Changing a minibinder against UPF0307 protein PSJM300_03775

The target was UPF0307 protein PSJM300_03775 from Desulfovibrionaceae, with this sequence: MGQRKKDEEFDEFDGEDIRKSKTQRKREMIELQALGEKLCAMPNEKIKAMDIPEAIREAALFDKTVKKHEAKRRHRQHLGKLMRAEADNIDALREAMEYVDQKKHQNDDRFHQLEEWRERLMDGDDELIEEIVAANPEADRQRLRTLARNAAGERKANKPPKAFRILFKYLREVSGQ

The starting design was a 72-residue minibinder: MSRLIREIEIAKEQIMGVKSFLIRILMSEDESPEAKEGKATAEEILQALYELDEDLDRLLAAEEAAEAAEQQ

Co-folded model of the target and the binder:
């Protein structure tokens, strides 16, 4: 009684369009190969954290252990076929890799900004204190001043940089929102 | 698609699953003597499956060419 799908042949495709052209298939394979190579080039920590099928994750991690050129070529072909088998997830895979790249770039910029703020505060930049407090209601003016003074003192006395580390952590806390 | 082409594609999909399973064994952190022996066997089988998969690609291409010739 499996007659019902006669209508589905007319929904979105004619019979000619159901089969992609040889050129379209080749282009899709080239794209999948490029995505697979990008995935294999990612650090293992990021591959382990990505939301991707387990077989694809394991194959990407395994690629890093393959040393011989011919074995690596064959393994990369296997990875590409796994990715083709999950074709409905290819856009999700591309988006996941782009998200990881964007988040890393944003975090690097923020880290450098907090380092710059810490150095300026230790140099006695009272105007920066006012800027931070004005933009971040949870920031305590007196605590910023005390931490900055203590950190500068530690540096001049060549002491362990305790307040120096606490100041960075505090800056991150009050500005992380 | 012909029935023979479909059967070859099904076989290749099954081989893909076996390759994934062997990779999981090879990536195991188990270092016991039994695991090391199993990994050596898994590596040999994996290499043979890579070669078999390439042979099946050639068979599939030949069957597709033969079908195209019959339909002209």
């Amino acid at each position: 009684m499996g007659q019902r799908k006669k209508d589905e042949e007319f929904d979105e495709f004619d019979g000619e369009d159901i089969r992609k052209s040889k050129t379209q298939r080749k282009r899709e394979m080239i794209e999948l190969q490029a995505l697979g190579e990008k995935l294999c080039a990612m650090p293992n920590e990021k591959i382990k954290a990505m939301d991707i099928p387990e077989a694809i994750r394991e194959a990407a991690l395994f690629d890093k252990t393959v040393k011989k050129h011919e074995a690596k070529r064959r393994h990369r072909q296997h990875l590409g076929k796994l990715m083709r088998a999950e074709a409905d997830n290819i856009d999700a895979l591309r988006e996941a890799m782009e998200y990881v790249d964007q988040k890393k770039h944003q975090n690097d910029d923020r880290f450098h900004q907090l380092e710059e703020w810490r150095e300026r505060l230790m140099d006695g930049d009272d105007e920066l204190i006012e800027e931070i407090v004005a933009a971040n209601p949870e920031a305590d003016r007196q605590r910023l001043r005390t931490l900055a003074r203590n950190a500068a003192g530690e540096r001049k006395a060549n002491k362990p940089p305790k307040a120096f580390r606490i100041l960075f952590k505090y800056l991150r806390e009050v500005s992380g929102q | 698609m012909s029935r023979l082409i479909r059967e070859i594609e099904i076989a290749k999909e099954q081989i893909m699953g076996v390759k994934s399973f062997l990779i999981r064994i090879l990536m195991s952190e188990d270092e016991s003597p039994e695991a090391k022996e199993g990994k050596a066997t898994a590596e040999e089988i994996l290499q043979a499956l890579y070669e078999l998969d390439e042979d099946l690609d050639r068979l599939l291409a030949a069957e597709e060419a033969a079908e195209a010739a019959e339909q002209q």

All structures and binding outcomes here were predicted by computation, and none was measured.

The first mutant, M16F, S20A and M27I, was a far poorer predicted binder than its parent, the starting design. On the binder's first helix, Met16 had rested against the target's Lys81 and Leu82, and Met27 against its Leu61 and Phe62, while Ser20 only grazed the surface. The mutant had no reliable pose. Perhaps a rigid ring and a branched side chain fitted less well than flexible methionines.

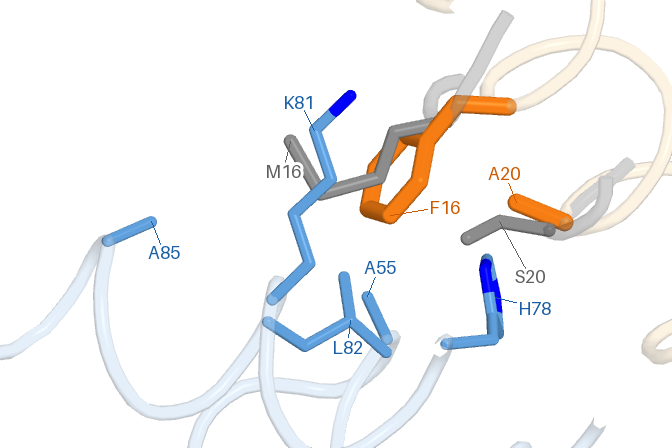
M16F and S20A near target Ala55, His78, Lys81, Leu82 and Ala85, with old side chains gray, new ones orange and target residues blue. Here and below, any dashes link polar atoms that lie close in one sampled model; the discussion ignores those that don't recur across predictions.

With E9K, K12Q, K36Q and E43N, the design was expected to be a much stronger binder. Only position 12 lay at the interface, where the binder's lysine had sat near the target's Lys81, so neutral glutamine plausibly relieved a repulsion. The binder's unchanged Glu51 also gained packing and a salt bridge with target Arg74. No change could be credited alone, and all four went forward in the new parent.

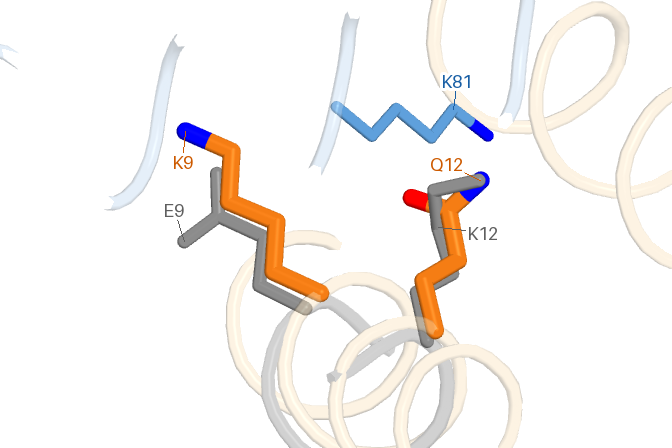
K12Q and E9K, shown with target Lys81.

Next came I23L, R24E, Y50R and E54I, and the predicted effect was strongly negative. In the parent, Ile23 had touched target Phe62, and Arg24 had paired with target Glu58. On the second helix, Tyr50 had packed against target Arg74 and His75, hydrogen bonding to the histidine, while Glu54 bridged to target Arg73 and Arg74. The mutant could not be placed with confidence, possibly because it brought acid toward acid and arginine toward arginine.

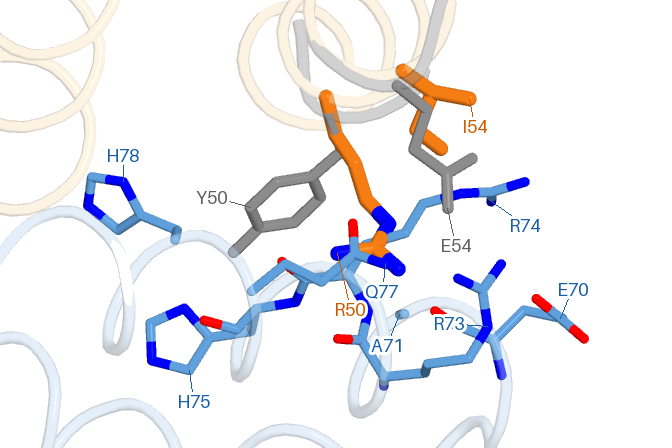
Y50R and E54I laid onto the parent's pose, near target Arg73, Arg74, His75 and His78.

The combination S2K, E7K and L26I was predicted to be beneficial, and this mutant became the parent. Binder positions 2 and 7 made no lasting contact before or after, and isoleucine at 26 lay against target Phe62 just as leucine had. The different branching may have suited that ring, or the added positive charge may have helped, but the contacts did not settle it.

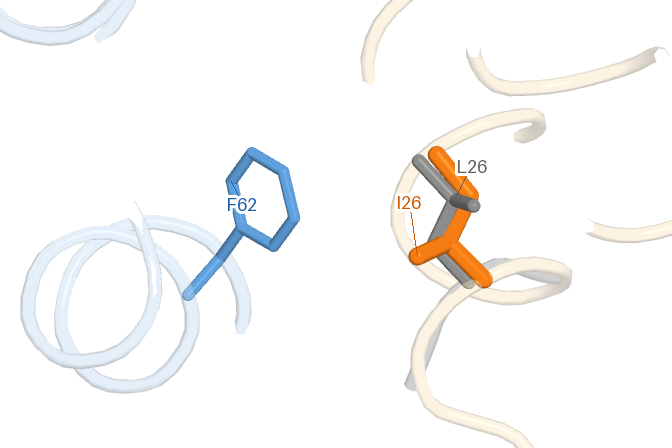
L26I beside target Phe62.

Together, K2S, R3E, E44V and A66E were predicted to be neutral, and were not kept. None of these positions steadily touched the target, although binder Met27 picked up a contact with target Thr65. Since serine had returned to position 2, the result hinted that the lysine there was dispensable.

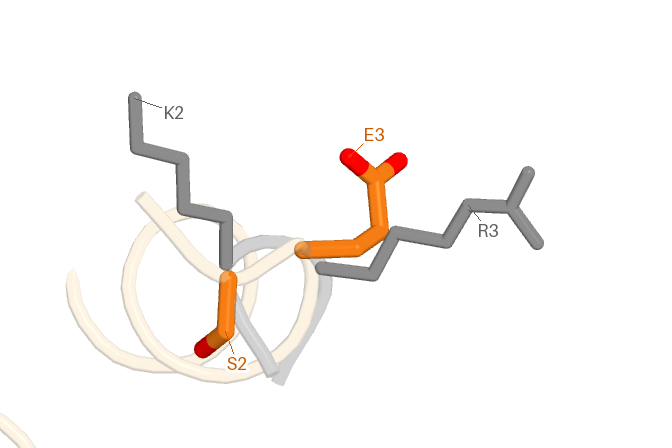
K2S and R3E, with no target residue near enough to draw.

The mutant carrying R24E, M27R and D53G was expected to be a much weaker binder, and no dependable pose emerged. The parent's Arg24 and Asp53 had formed salt bridges with target Glu58 and Lys81, respectively, and its Met27 had covered target Leu61 and Phe62. Reversing one charge, deleting another or pushing arginine onto a hydrophobic patch could each have contributed.

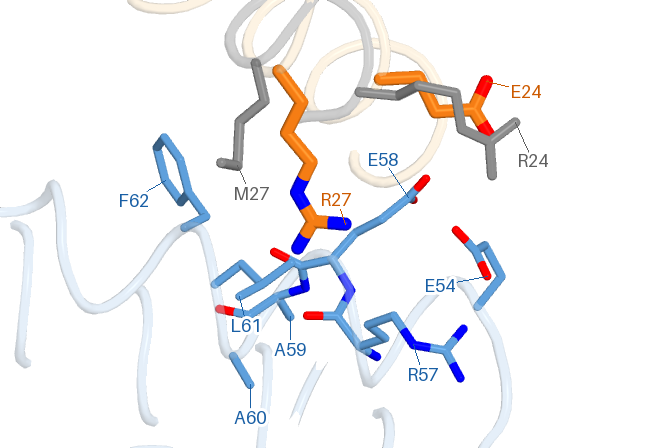
M27R and R24E laid onto the parent's pose, near target Glu58, Leu61 and Phe62.

For K19E, Y50F, E51K and E54D, the predicted effect was large and negative. Binder Glu19 kept the lysine's hydrogen bond to target His78, and Asp54 still bridged to target Arg73 and Arg74. Phe50 still packed against the target but, lacking a hydroxyl, lost the hydrogen bond to its His75. Lys51 put a positive charge beside target Arg74, where there had been a salt bridge. Those last two differences seemed the likeliest causes.

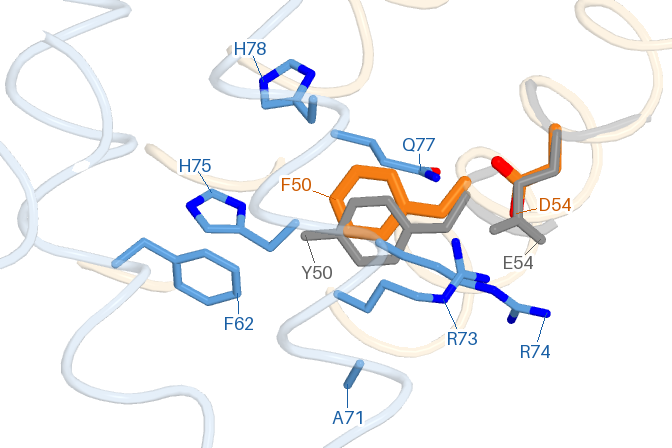
Y50F and E54D with target Arg73, Arg74, His75 and His78.

Introducing Q12E, I26Y, L46V and D57P gave a far poorer predicted binder. Its Tyr26 and Val46 still met target Phe62, and Glu12 made no steady contact. Pro57 gave up the salt bridge to target Lys81 and, as prolines often do, may have distorted the helix. Elsewhere, binder Lys19 lost its hydrogen bond to target His78, and Glu51 let go of target Arg74.

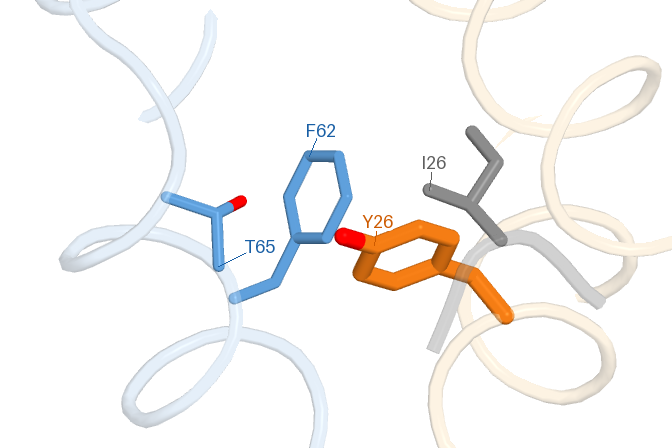
I26Y beside target Phe62 and Thr65.

The changes I23K, E51W and D53T were predicted to be highly deleterious, leaving no trustworthy pose. Binder Ile23 had sat against target Phe62, where a lysine's charge would probably be costly to bury. The other two changes removed the acids that had paired with the target's Arg74 and Lys81.

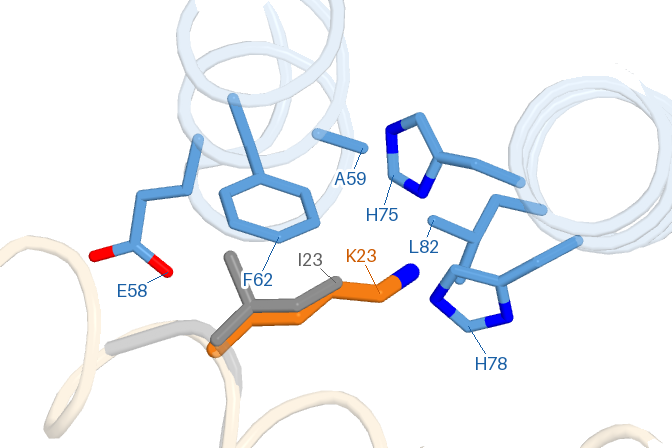
I23K laid onto the parent's pose, near target Glu58, Phe62, His75 and His78.

A mutant with M16E, K19Y, S20L and L46Y was expected to be a far weaker binder, and its placement was uncertain. Glutamate replaced the methionine that had lain on target Lys81 and Leu82. Bulkier residues replaced binder Lys19, at target His78, and Leu46, at target Phe62, as well as the small Ser20. Lost hydrophobic contact and crowding were both plausible explanations.

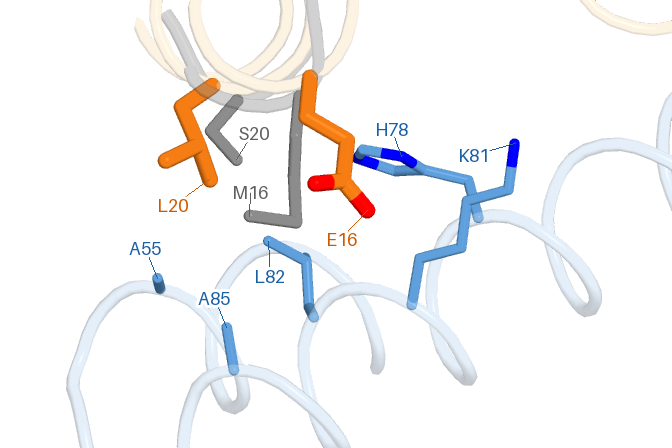
M16E and S20L near target Ala55, His78, Lys81 and Leu82.

The predicted effect of Q12M, K19E, M27Y and Y50F was sharply negative, with no convincing pose. The parent's Gln12 had only brushed the target, but Lys19 and Tyr50 had hydrogen bonded to target His78 and His75. An earlier mutant containing K19E and Y50F had at least retained a pose. That cast some suspicion on the other changes, especially a tyrosine where Met27 had fitted against target Leu61 and Phe62.

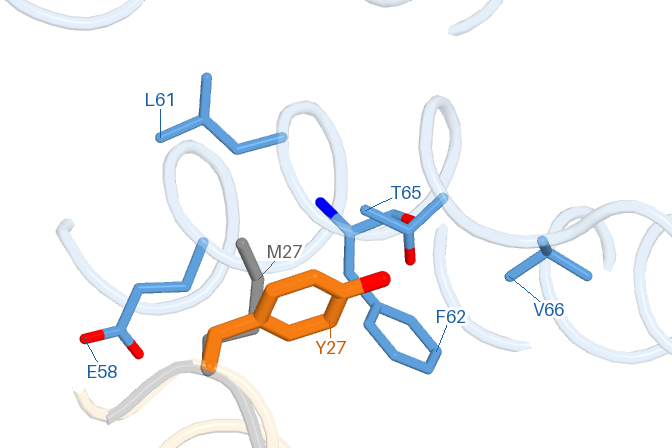
M27Y laid onto the parent's pose, near target Leu61, Phe62 and Thr65.

Combining M16K, S20A, Y50E and E54D produced a much poorer predicted binder, modelled on a different part of the target. Binder position 16 left target Lys81 and Leu82 for His112, and Ala20 met target Phe111. Binder Glu50 paired with target Arg118 and Arg155 but, like Asp54, sat near the target's acidic Glu119. Putting charges in place of Met16 and Tyr50 probably spoiled the original fit, and the new salt bridges did not compensate.

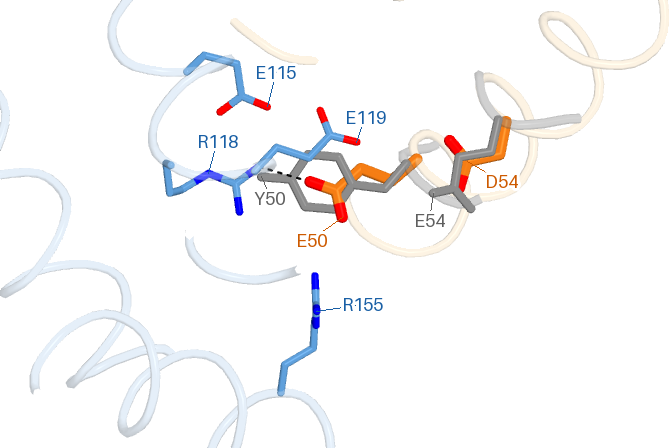
Y50E and E54D, with the parent laid onto the new pose, near target Glu115, Arg118, Glu119 and Arg155.

The set R24Y, Q47Y and D57E was predicted to be strongly deleterious. Binder Glu57 preserved the bridge to target Lys81, and Tyr47 settled against target Ala71, which glutamine had scarcely reached. Tyr24, however, made no steady contact, giving up arginine's packing and salt bridge with target Glu58. That loss was the most apparent explanation, though it was not tested alone.

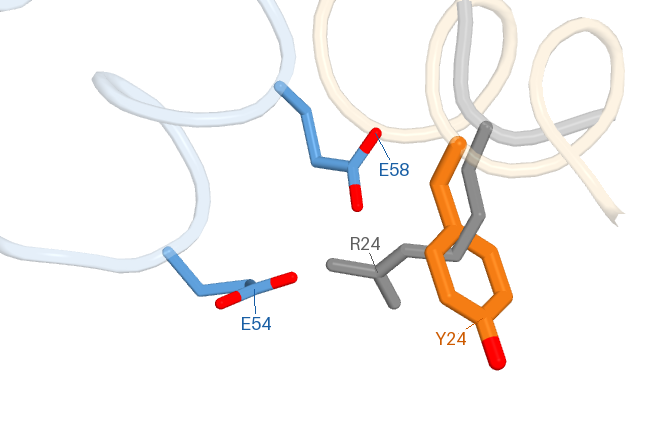
R24Y with the target's Glu54 and Glu58.

With R24E, L46I, Y50L and D53E, the design was expected to be a much weaker binder, and it could not be positioned reliably. The changes at binder positions 46 and 53, which had contacted target Phe62 and Lys81, were chemically mild. More likely causes were the acid now facing target Glu58 and the removal of the tyrosine that had engaged target Arg74 and His75.

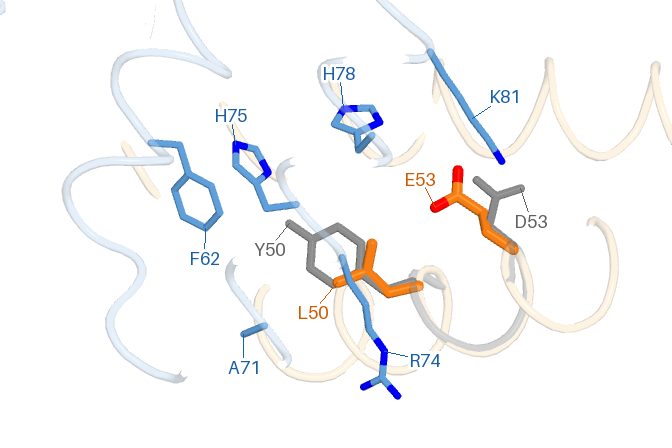
Y50L and D53E laid onto the parent's pose, near target Arg74, His75, His78 and Lys81.

The changes I5E, K9E and A62E were predicted to be neutral, so the parent stayed. None of these binder positions held a contact before or after. Restoring Glu9 without evident cost suggested that E9K had not driven the earlier gain.

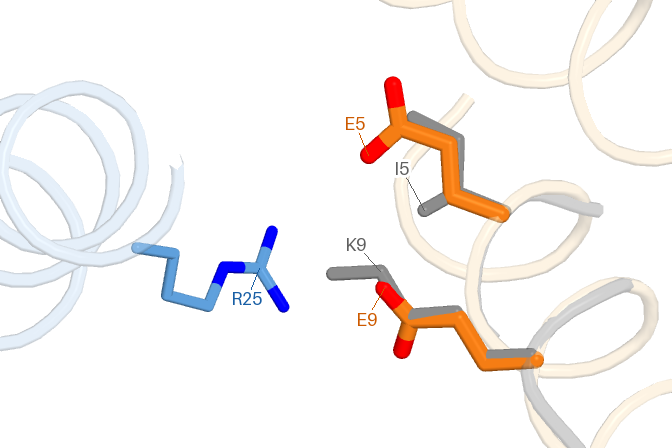
K9E and I5E, with the parent laid onto the new pose and target Arg25 drawn.

The mutant with K19P, L46F, Q47M and E51R was a far poorer predicted binder, without a credible pose. Proline removed the lysine that had bonded to target His78 and may have disrupted the first helix. Arginine reversed the charge facing target Arg74, and phenylalanine may have crowded target Phe62, where leucine had fitted. Binder Gln47 had had little contact to lose.

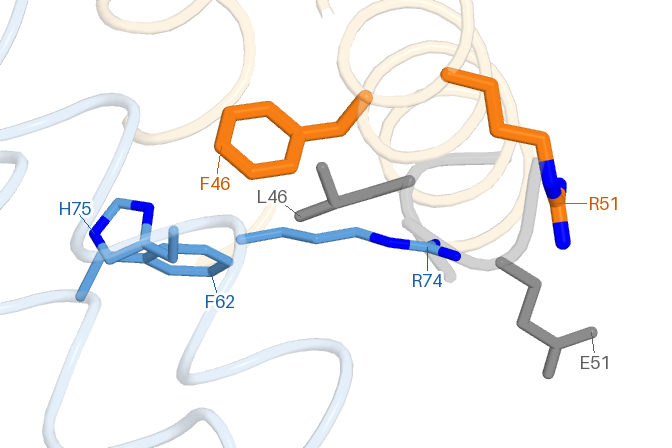
L46F and E51R near target Phe62, Arg74 and His75.

The best design overall therefore carried E9K, K12Q, K36Q and E43N, followed by S2K, E7K and L26I. It was a far better predicted binder than the start, with a confidently modelled interface.

Its sequence was: MKRLIRKIKIAQEQIMGVKSFLIRIIMSEDESPEAQEGKATANEILQALYELDEDLDRLLAAEEAAEAAEQQ

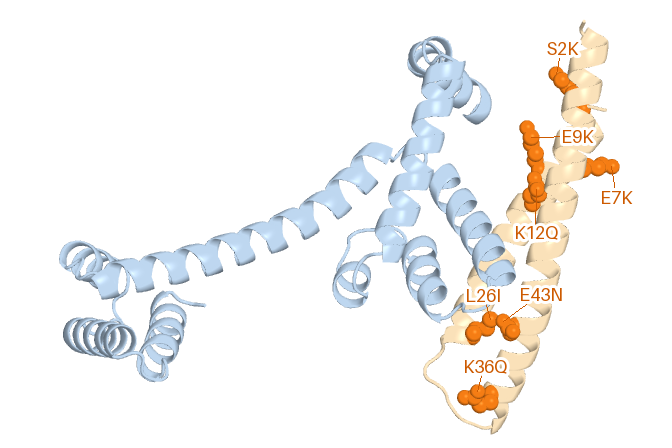
The whole final complex, with the target pale blue, the binder pale orange and side chains that differ from the start as orange spheres.

So what did this target want? The predictions favored aliphatic side chains around its Phe62, supplied by binder Ile23, Ile26, Met27 and Leu46, with Met16 against the target's Lys81 and Leu82. They favored tyrosine at binder position 50, whose ring and hydroxyl could both engage target His75, while binder Lys19 hydrogen bonded to target His78.

They also favored matching charges locally. Binder Arg24 faced the target's Glu58, and acids along the second helix faced its basic residues: Glu51 met target Arg74, Glu54 met target Arg73 and Arg74, and Asp53 and Asp57 met target Lys81. Near that lysine, a neutral residue at binder position 12 appeared preferable to a positive one.

The predictions disfavored mutants that broke these salt bridges, put charges or bulky rings at the aliphatic positions, or introduced proline into a helix, while changes away from the interface were generally tolerated. Because every mutant carried several changes, each single-position preference remained an inference.